The binder covered a surface of a bacterial hydrogenase maturation protease where short helices meet several loops. Exposed hydrophobic side chains lie among polar and acidic groups there, and two binder helices ran across them.

Target sequence: MIIIGIGNILQKDDGLGVYASSYLRENYTFSEELEIINGGVEGIHLYNLIEENNHIIILDCLQLNDAPASIYAIPAKEISGYGLNNGGAHEIGILQCMDMMELQGKEIPQAIVIGMVPKLVTFEFGLSQTLIDAFEGYISVVLQYLSKHGIASSKKEKFTPLQTIMNRAKDPSGVMI

Starting binder sequence: MSEKLKKLVKAAIIYGMYIKEASDTIYWIVKSGKDEYTLDWLKFFLKHLKKNVEFFNITVDRVLEVIEEEKQ

Folding the sequences together gives this model.
């Protein structure tokens, strides 16, 4: 099982998945080996990583017709990806990887998108206050999904606040694969 | 249209979406960048743009080949 945080952190709420993956990696330990990757905007370049895993959790914004900060857990193959240019489009790269695997006769992994509806997608660093306020709830949904699949979690003694993670992400070396 | 062709065309569309995103991000970096990381972000998104253009071209060539095969 692997967690991949995706999105463009230069586009405000579109950075959610990247911030969440860093937050989970820095602040939690898990009962099993769990790889947590900052996938950023890499898209097809995640192919080898996706091919090597049979269960994938994608953290991203989801541009759905619902209130900002609404949280969804949707199988990746159920995402209509082509129309998401206004934010949350990066799960499409995962779909592209799966299409390429099918063309090569390979088995497709189980993949789920755990996403939050953005408040604001514009060129700016950092989440909107709306998503900041909902962030703990978003993390809880991810941890509940892991628990449902047999992976327990514990907070680390040394805890890194979300604001610190967002500030560090302004340096490309801190968030890139 | 075959499933193979549909998937290849979809792949080309997705590379186009990444090309557009990279271009918009580069534009914003050039217009508004003013910190010590601006050139690092510019370099990153220029490389990302170049890579997606390369894969876009390859994919479109493959789509055109498959179209001709299916017309036969």

The binder's first helix stretched from target Leu103 and Gln96, past His90, to Leu10 and Phe123. Its second helix ran from target Pro172 across Val41 to His45. Each trial made substitutions in the parent, the best design up to that point, and was compared with it. All structures and gains or losses in binding were computed, and none was checked by experiment.

## Trial 1: I14L/E21A

I14L/E21A was predicted to be neutral. Binder Leu14 lay against target Ile92 and Gln96, as isoleucine had. Ala21 gave up the glutamate's hydrogen bond to target His90 but also removed a negative charge near target Asp14, so those effects may have cancelled. The starting design remained the parent.

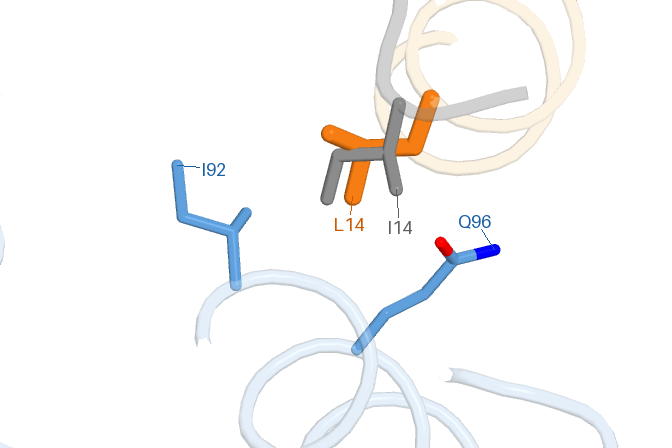
I14L beside target Ile92 and Gln96, with the old side chain gray, the new one orange and target residues blue. Only one of the repeated predictions is pictured each time, with dashes for its possible hydrogen bonds; the description keeps to bonds found in a majority of the models.

## Trial 2: D24E

D24E was expected neither to help nor to hurt, and was set aside. Both acids rested on target Phe123, so the extra methylene apparently found nothing new to do.

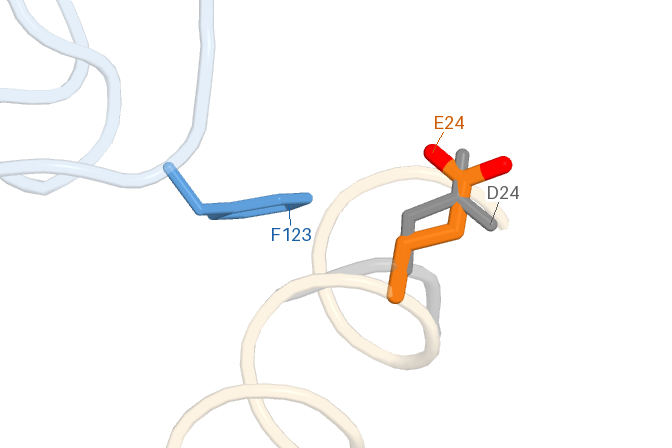
D24E beside target Phe123.

## Trial 3: K7R/K10R

The prediction for K7R/K10R was no real change in binding. Binder Arg7 kept the lysine's salt bridge to target Glu102 and its contact with Leu103, lost Asp99 and gained a backbone hydrogen bond to Gln96. Binder position 10 only grazed the target with either residue. This charge-preserving pair was not kept.

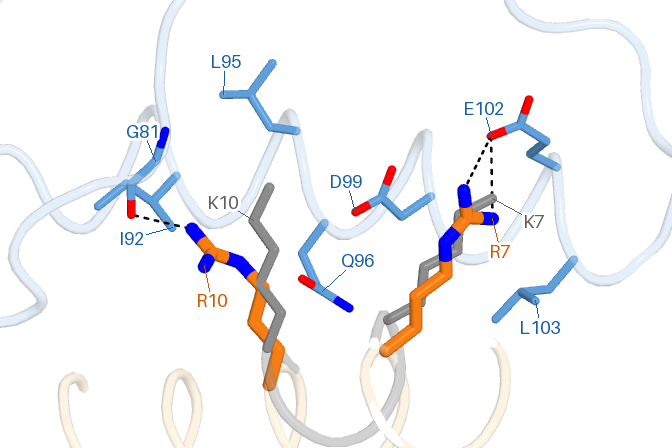
K7R/K10R near target Gln96, Asp99, Glu102 and Leu103.

## Trial 4: I14W

I14W was predicted to be harmless but brought no gain, so the parent stayed. The large indole met the same target residues as isoleucine, Ile92 and Gln96, while binder Tyr18 lost its hold on target His90. The site seemed to tolerate extra bulk without rewarding it.

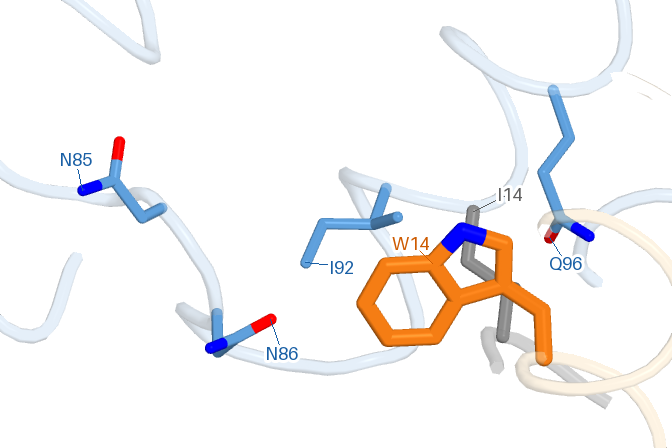
I14W with target Asn85, Asn86, Ile92 and Gln96.

## Trial 5: F44Y/F55Y

Predicted affinity stayed about level with F44Y/F55Y, and neither substitution was retained. Binder Tyr44 kept the phenylalanine's contacts with target Val41 and Met176 and added a hydrogen bond to Glu42, while Tyr55 still lay on target His45. An exposed hydrogen bond often gains little, because water offers the same partnership.

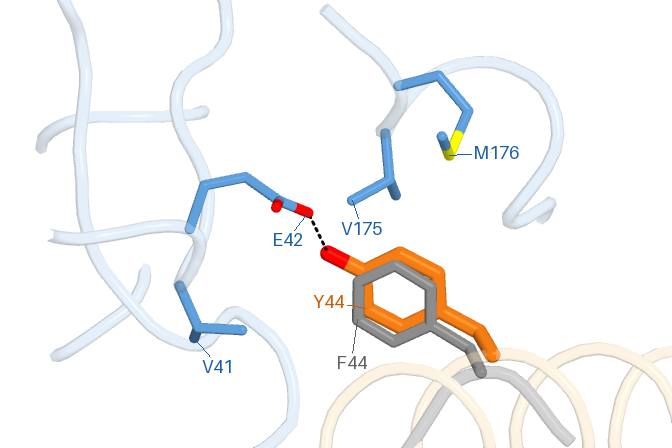
F44Y with target Val41, Glu42, Val175 and Met176.

## Trial 6: I13E

I13E was predicted to strengthen binding and became part of the parent. Neither residue at binder position 13 touched the target consistently, so direct contacts did not explain the gain. Nearby, binder Lys7 and Lys10 engaged target Gln96 and Ile14 reached Gly93, although some contacts with His90 and Phe123 were lost. The glutamate may have subtly changed how the first helix sat.

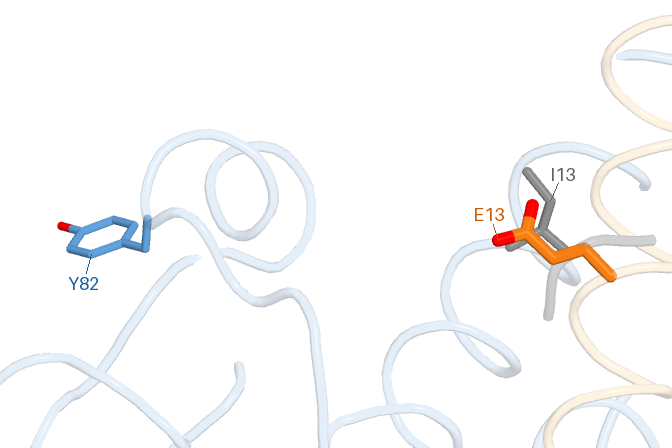
I13E with target Tyr82.

## Trial 7: Y15F/Y37E

Y15F/Y37E was expected to reduce affinity and was dropped. Binder Phe15 kept target Ile44 but lost His45. Binder Tyr37 had spread over target Lys170, Asp171 and Pro172, whereas Glu37 touched only Asp171, bringing two negative charges together. Repulsion and lost packing were plausible causes, though neither substitution was tested alone.

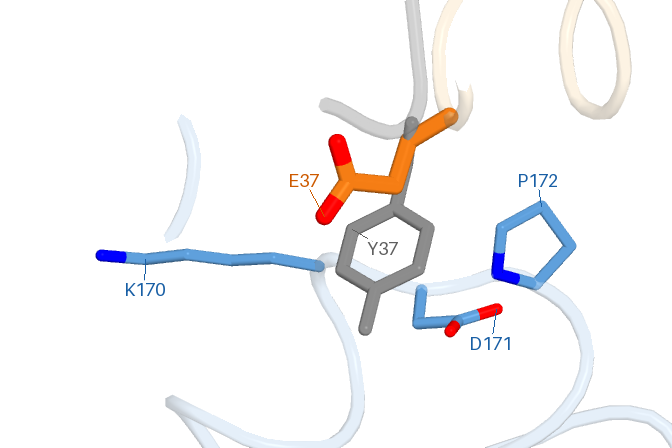
Y37E with target Lys170, Asp171 and Pro172.

## Trial 8: F45W

F45W was predicted to be beneficial, and joined I13E in the parent. Binder Phe45 had rested on target Leu10 and Val41; the tryptophan kept Val41 and reached Asn8 instead of Leu10. Binder Trp28 now covered Leu10, and Asp24 and Thr25 met target Phe123 as Ile29 and Ser32 left it. The larger ring probably fitted better against these loops.

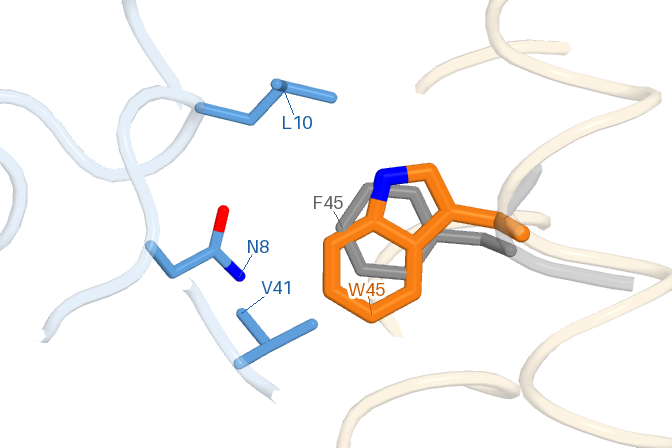
F45W with target Asn8, Leu10 and Val41.

## Trial 9: F44Y

On its own, F44Y was predicted to be neutral and was not adopted. The tyrosine kept target Met176, lost Val41 and did not form the hydrogen bond to Glu42 seen earlier, suggesting that its hydroxyl had no dependable partner.

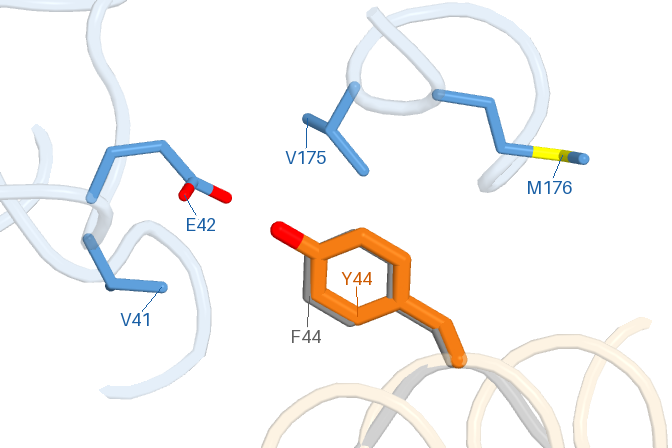
F44Y near target Val41, Glu42, Val175 and Met176.

## Trial 10: Y37M/K51F

Y37M/K51F was predicted to weaken binding greatly and was rejected. Binder Met37 held target Asp171 and Pro172 but lost Lys170. Binder Phe51 kept target His45 and added Ile44, but could not make the lysine's salt bridge to Glu42. Either loss could have mattered, and the added hydrophobic contact did not appear to compensate.

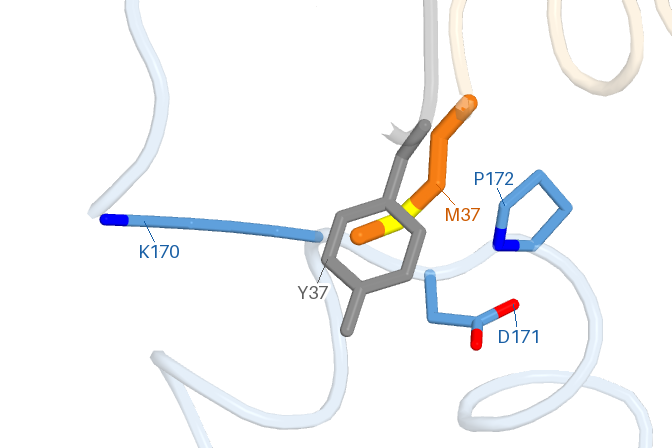
Y37M with target Lys170, Asp171 and Pro172.

## Trial 11: D24E

In the updated parent, D24E was predicted to leave binding essentially unchanged. Glutamate again simply took over the contact with target Phe123, and the binder kept Asp24.

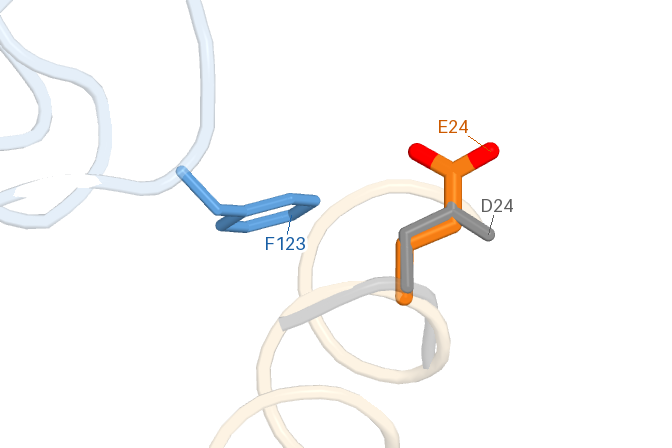
D24E next to target Phe123.

## Trial 12: Y18R/K51Y

Y18R/K51Y was predicted to be strongly deleterious and went no further. Binder Tyr18 had nestled among target Gly43, Ile44, Ala89 and His90, hydrogen bonding to the backbones of Ile44 and Ala89. Arginine replaced all this with a hydrogen bond to the backbone of target Val41. Binder Tyr51 hydrogen bonded to target His45, but the salt bridge to Glu42 was gone. Both sites probably suffered, in unknown proportions.

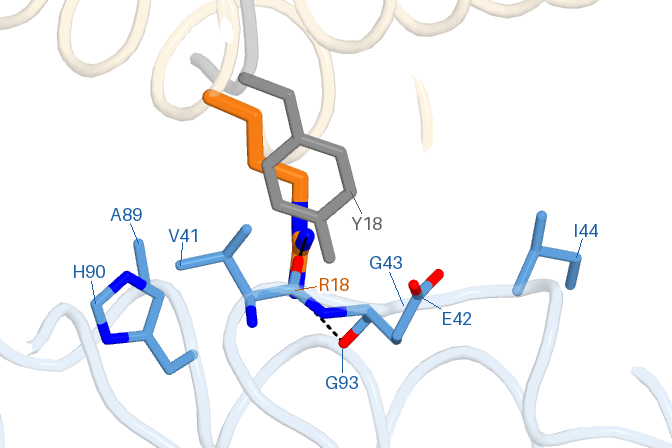
Y18R with target Val41, Gly43, Ile44, Ala89 and His90.

## Trial 13: K51R

K51R was expected to be harmless, with no advantage that would displace the parent. Arginine preserved both the salt bridge to target Glu42 and the packing on His45. This fitted a preference for positive charge here, although both aromatic replacements had come with a second substitution.

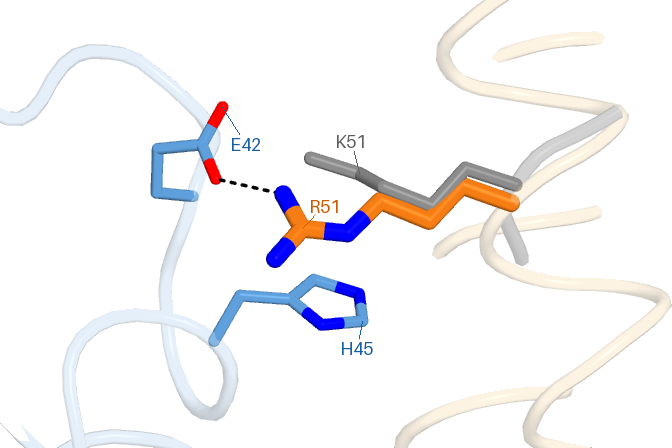
K51R with target Glu42 and His45.

## Trial 14: Y18W

Y18W was predicted to be harmful, so the tyrosine stayed. Tryptophan still touched target Ala89 and His90, but lost Gly43, Ile44 and the hydrogen bonds to the target backbone. This single substitution suggested that the site favored tyrosine's shape and hydroxyl over aromatic bulk alone.

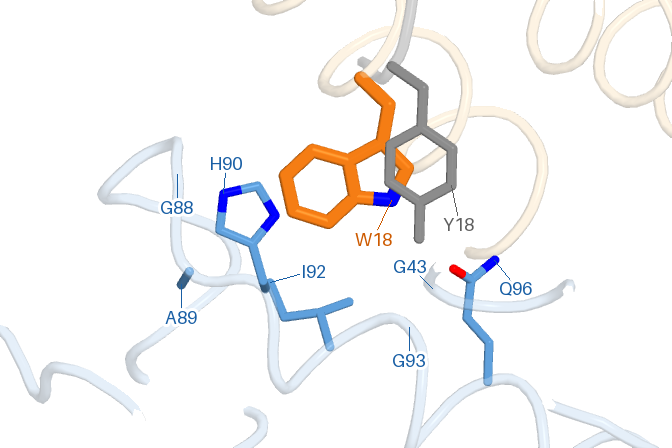
Y18W with target Gly43, Ala89, His90 and Gly93.

## Trial 15: I14A/E21D

I14A/E21D was expected to hurt binding and was discarded. Binder Ala14 retained target Gln96 but lost Ile44, Ile92 and Gly93. The shorter Asp21 lost the glutamate's hydrogen bonds to target Asn8 and His90, and only brushed Ala89. Since E21A had been tolerated alongside I14L, lost packing at position 14 was a reasonable suspect, but that comparison involved an earlier parent.

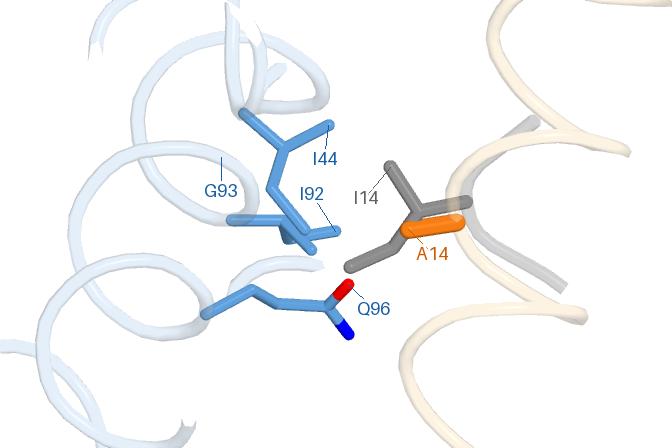
I14A with target Ile44, Ile92, Gly93 and Gln96.

## Trial 16: K7F/A11T

K7F/A11T was expected to enhance affinity and was carried forward. Binder Phe7 kept the lysine's backbone hydrogen bond to target Gln96 and its contacts with Met100 and Leu103, and also packed against Gln96 and Asp99. Binder Ala11 had only skimmed the target, whereas Thr11 hydrogen bonded to Gln96. A ring over nonpolar side chains and a hydroxyl beside an amide both made chemical sense, but their contributions were not separated.

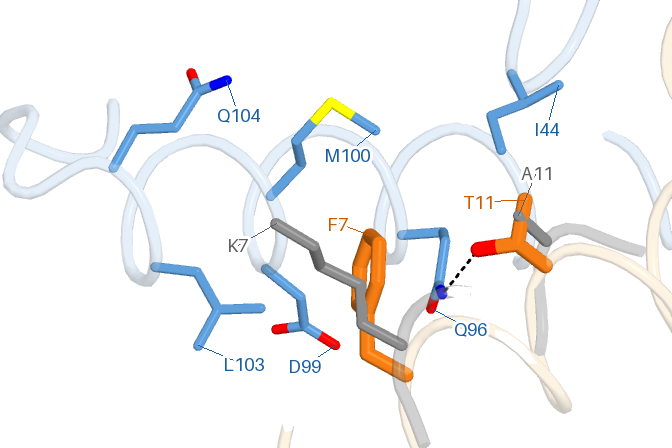
K7F/A11T with target Ile44, Gln96, Asp99, Met100 and Leu103.

## The final design and the target's preferences

The best design combined K7F, A11T, I13E and F45W. It was predicted to bind far more strongly than the starting design, and its interface was modelled with confidence.

Final binder sequence: MSEKLKFLVKTAEIYGMYIKEASDTIYWIVKSGKDEYTLDWLKFWLKHLKKNVEFFNITVDRVLEVIEEEKQ

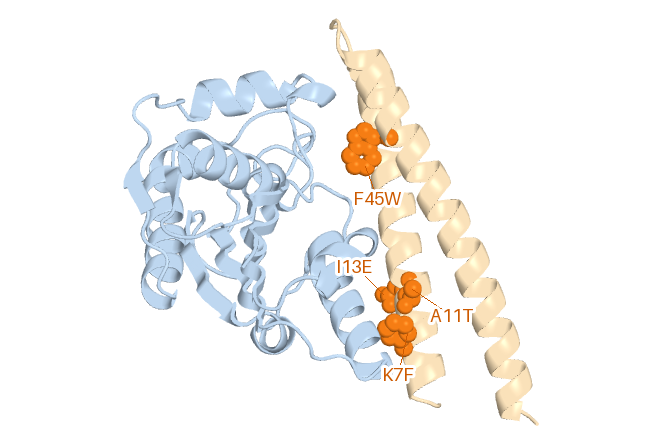
The final complex, with the target pale blue, the binder pale orange and side chains that differ from the start as orange spheres.

Along the binder's first helix, the predictions favored Phe7 over target Met100 and Leu103, together with Thr11 bonding to Gln96. They also favored glutamate at position 13, for no clear structural reason. Position 14 accepted isoleucine, leucine or tryptophan against target Ile92. Tyrosine was the preferred residue at position 18, where it combined packing with hydrogen bonds to the target backbone at Ile44 and Ala89.

On the second helix, the predictions favored tryptophan at position 45 against target Asn8 and Val41. The best designs also kept Tyr37 over target Lys170 to Pro172, and a positive side chain at position 51 beside Glu42, where lysine and arginine served equally. Binder Trp41 spanned target Ile9, Leu10, Phe125, Lys170 and Pro172 and looked central, but was never varied.

The predictions argued most directly against replacing binder Tyr18 with tryptophan. On the weaker evidence of paired substitutions, they also discouraged arginine there, an acid or methionine at position 37, an aromatic ring in place of the charge at 51, and shortening positions 14 and 21 together. Conservative substitutions at binder positions 10, 24, 44 and 55 offered no predicted gain.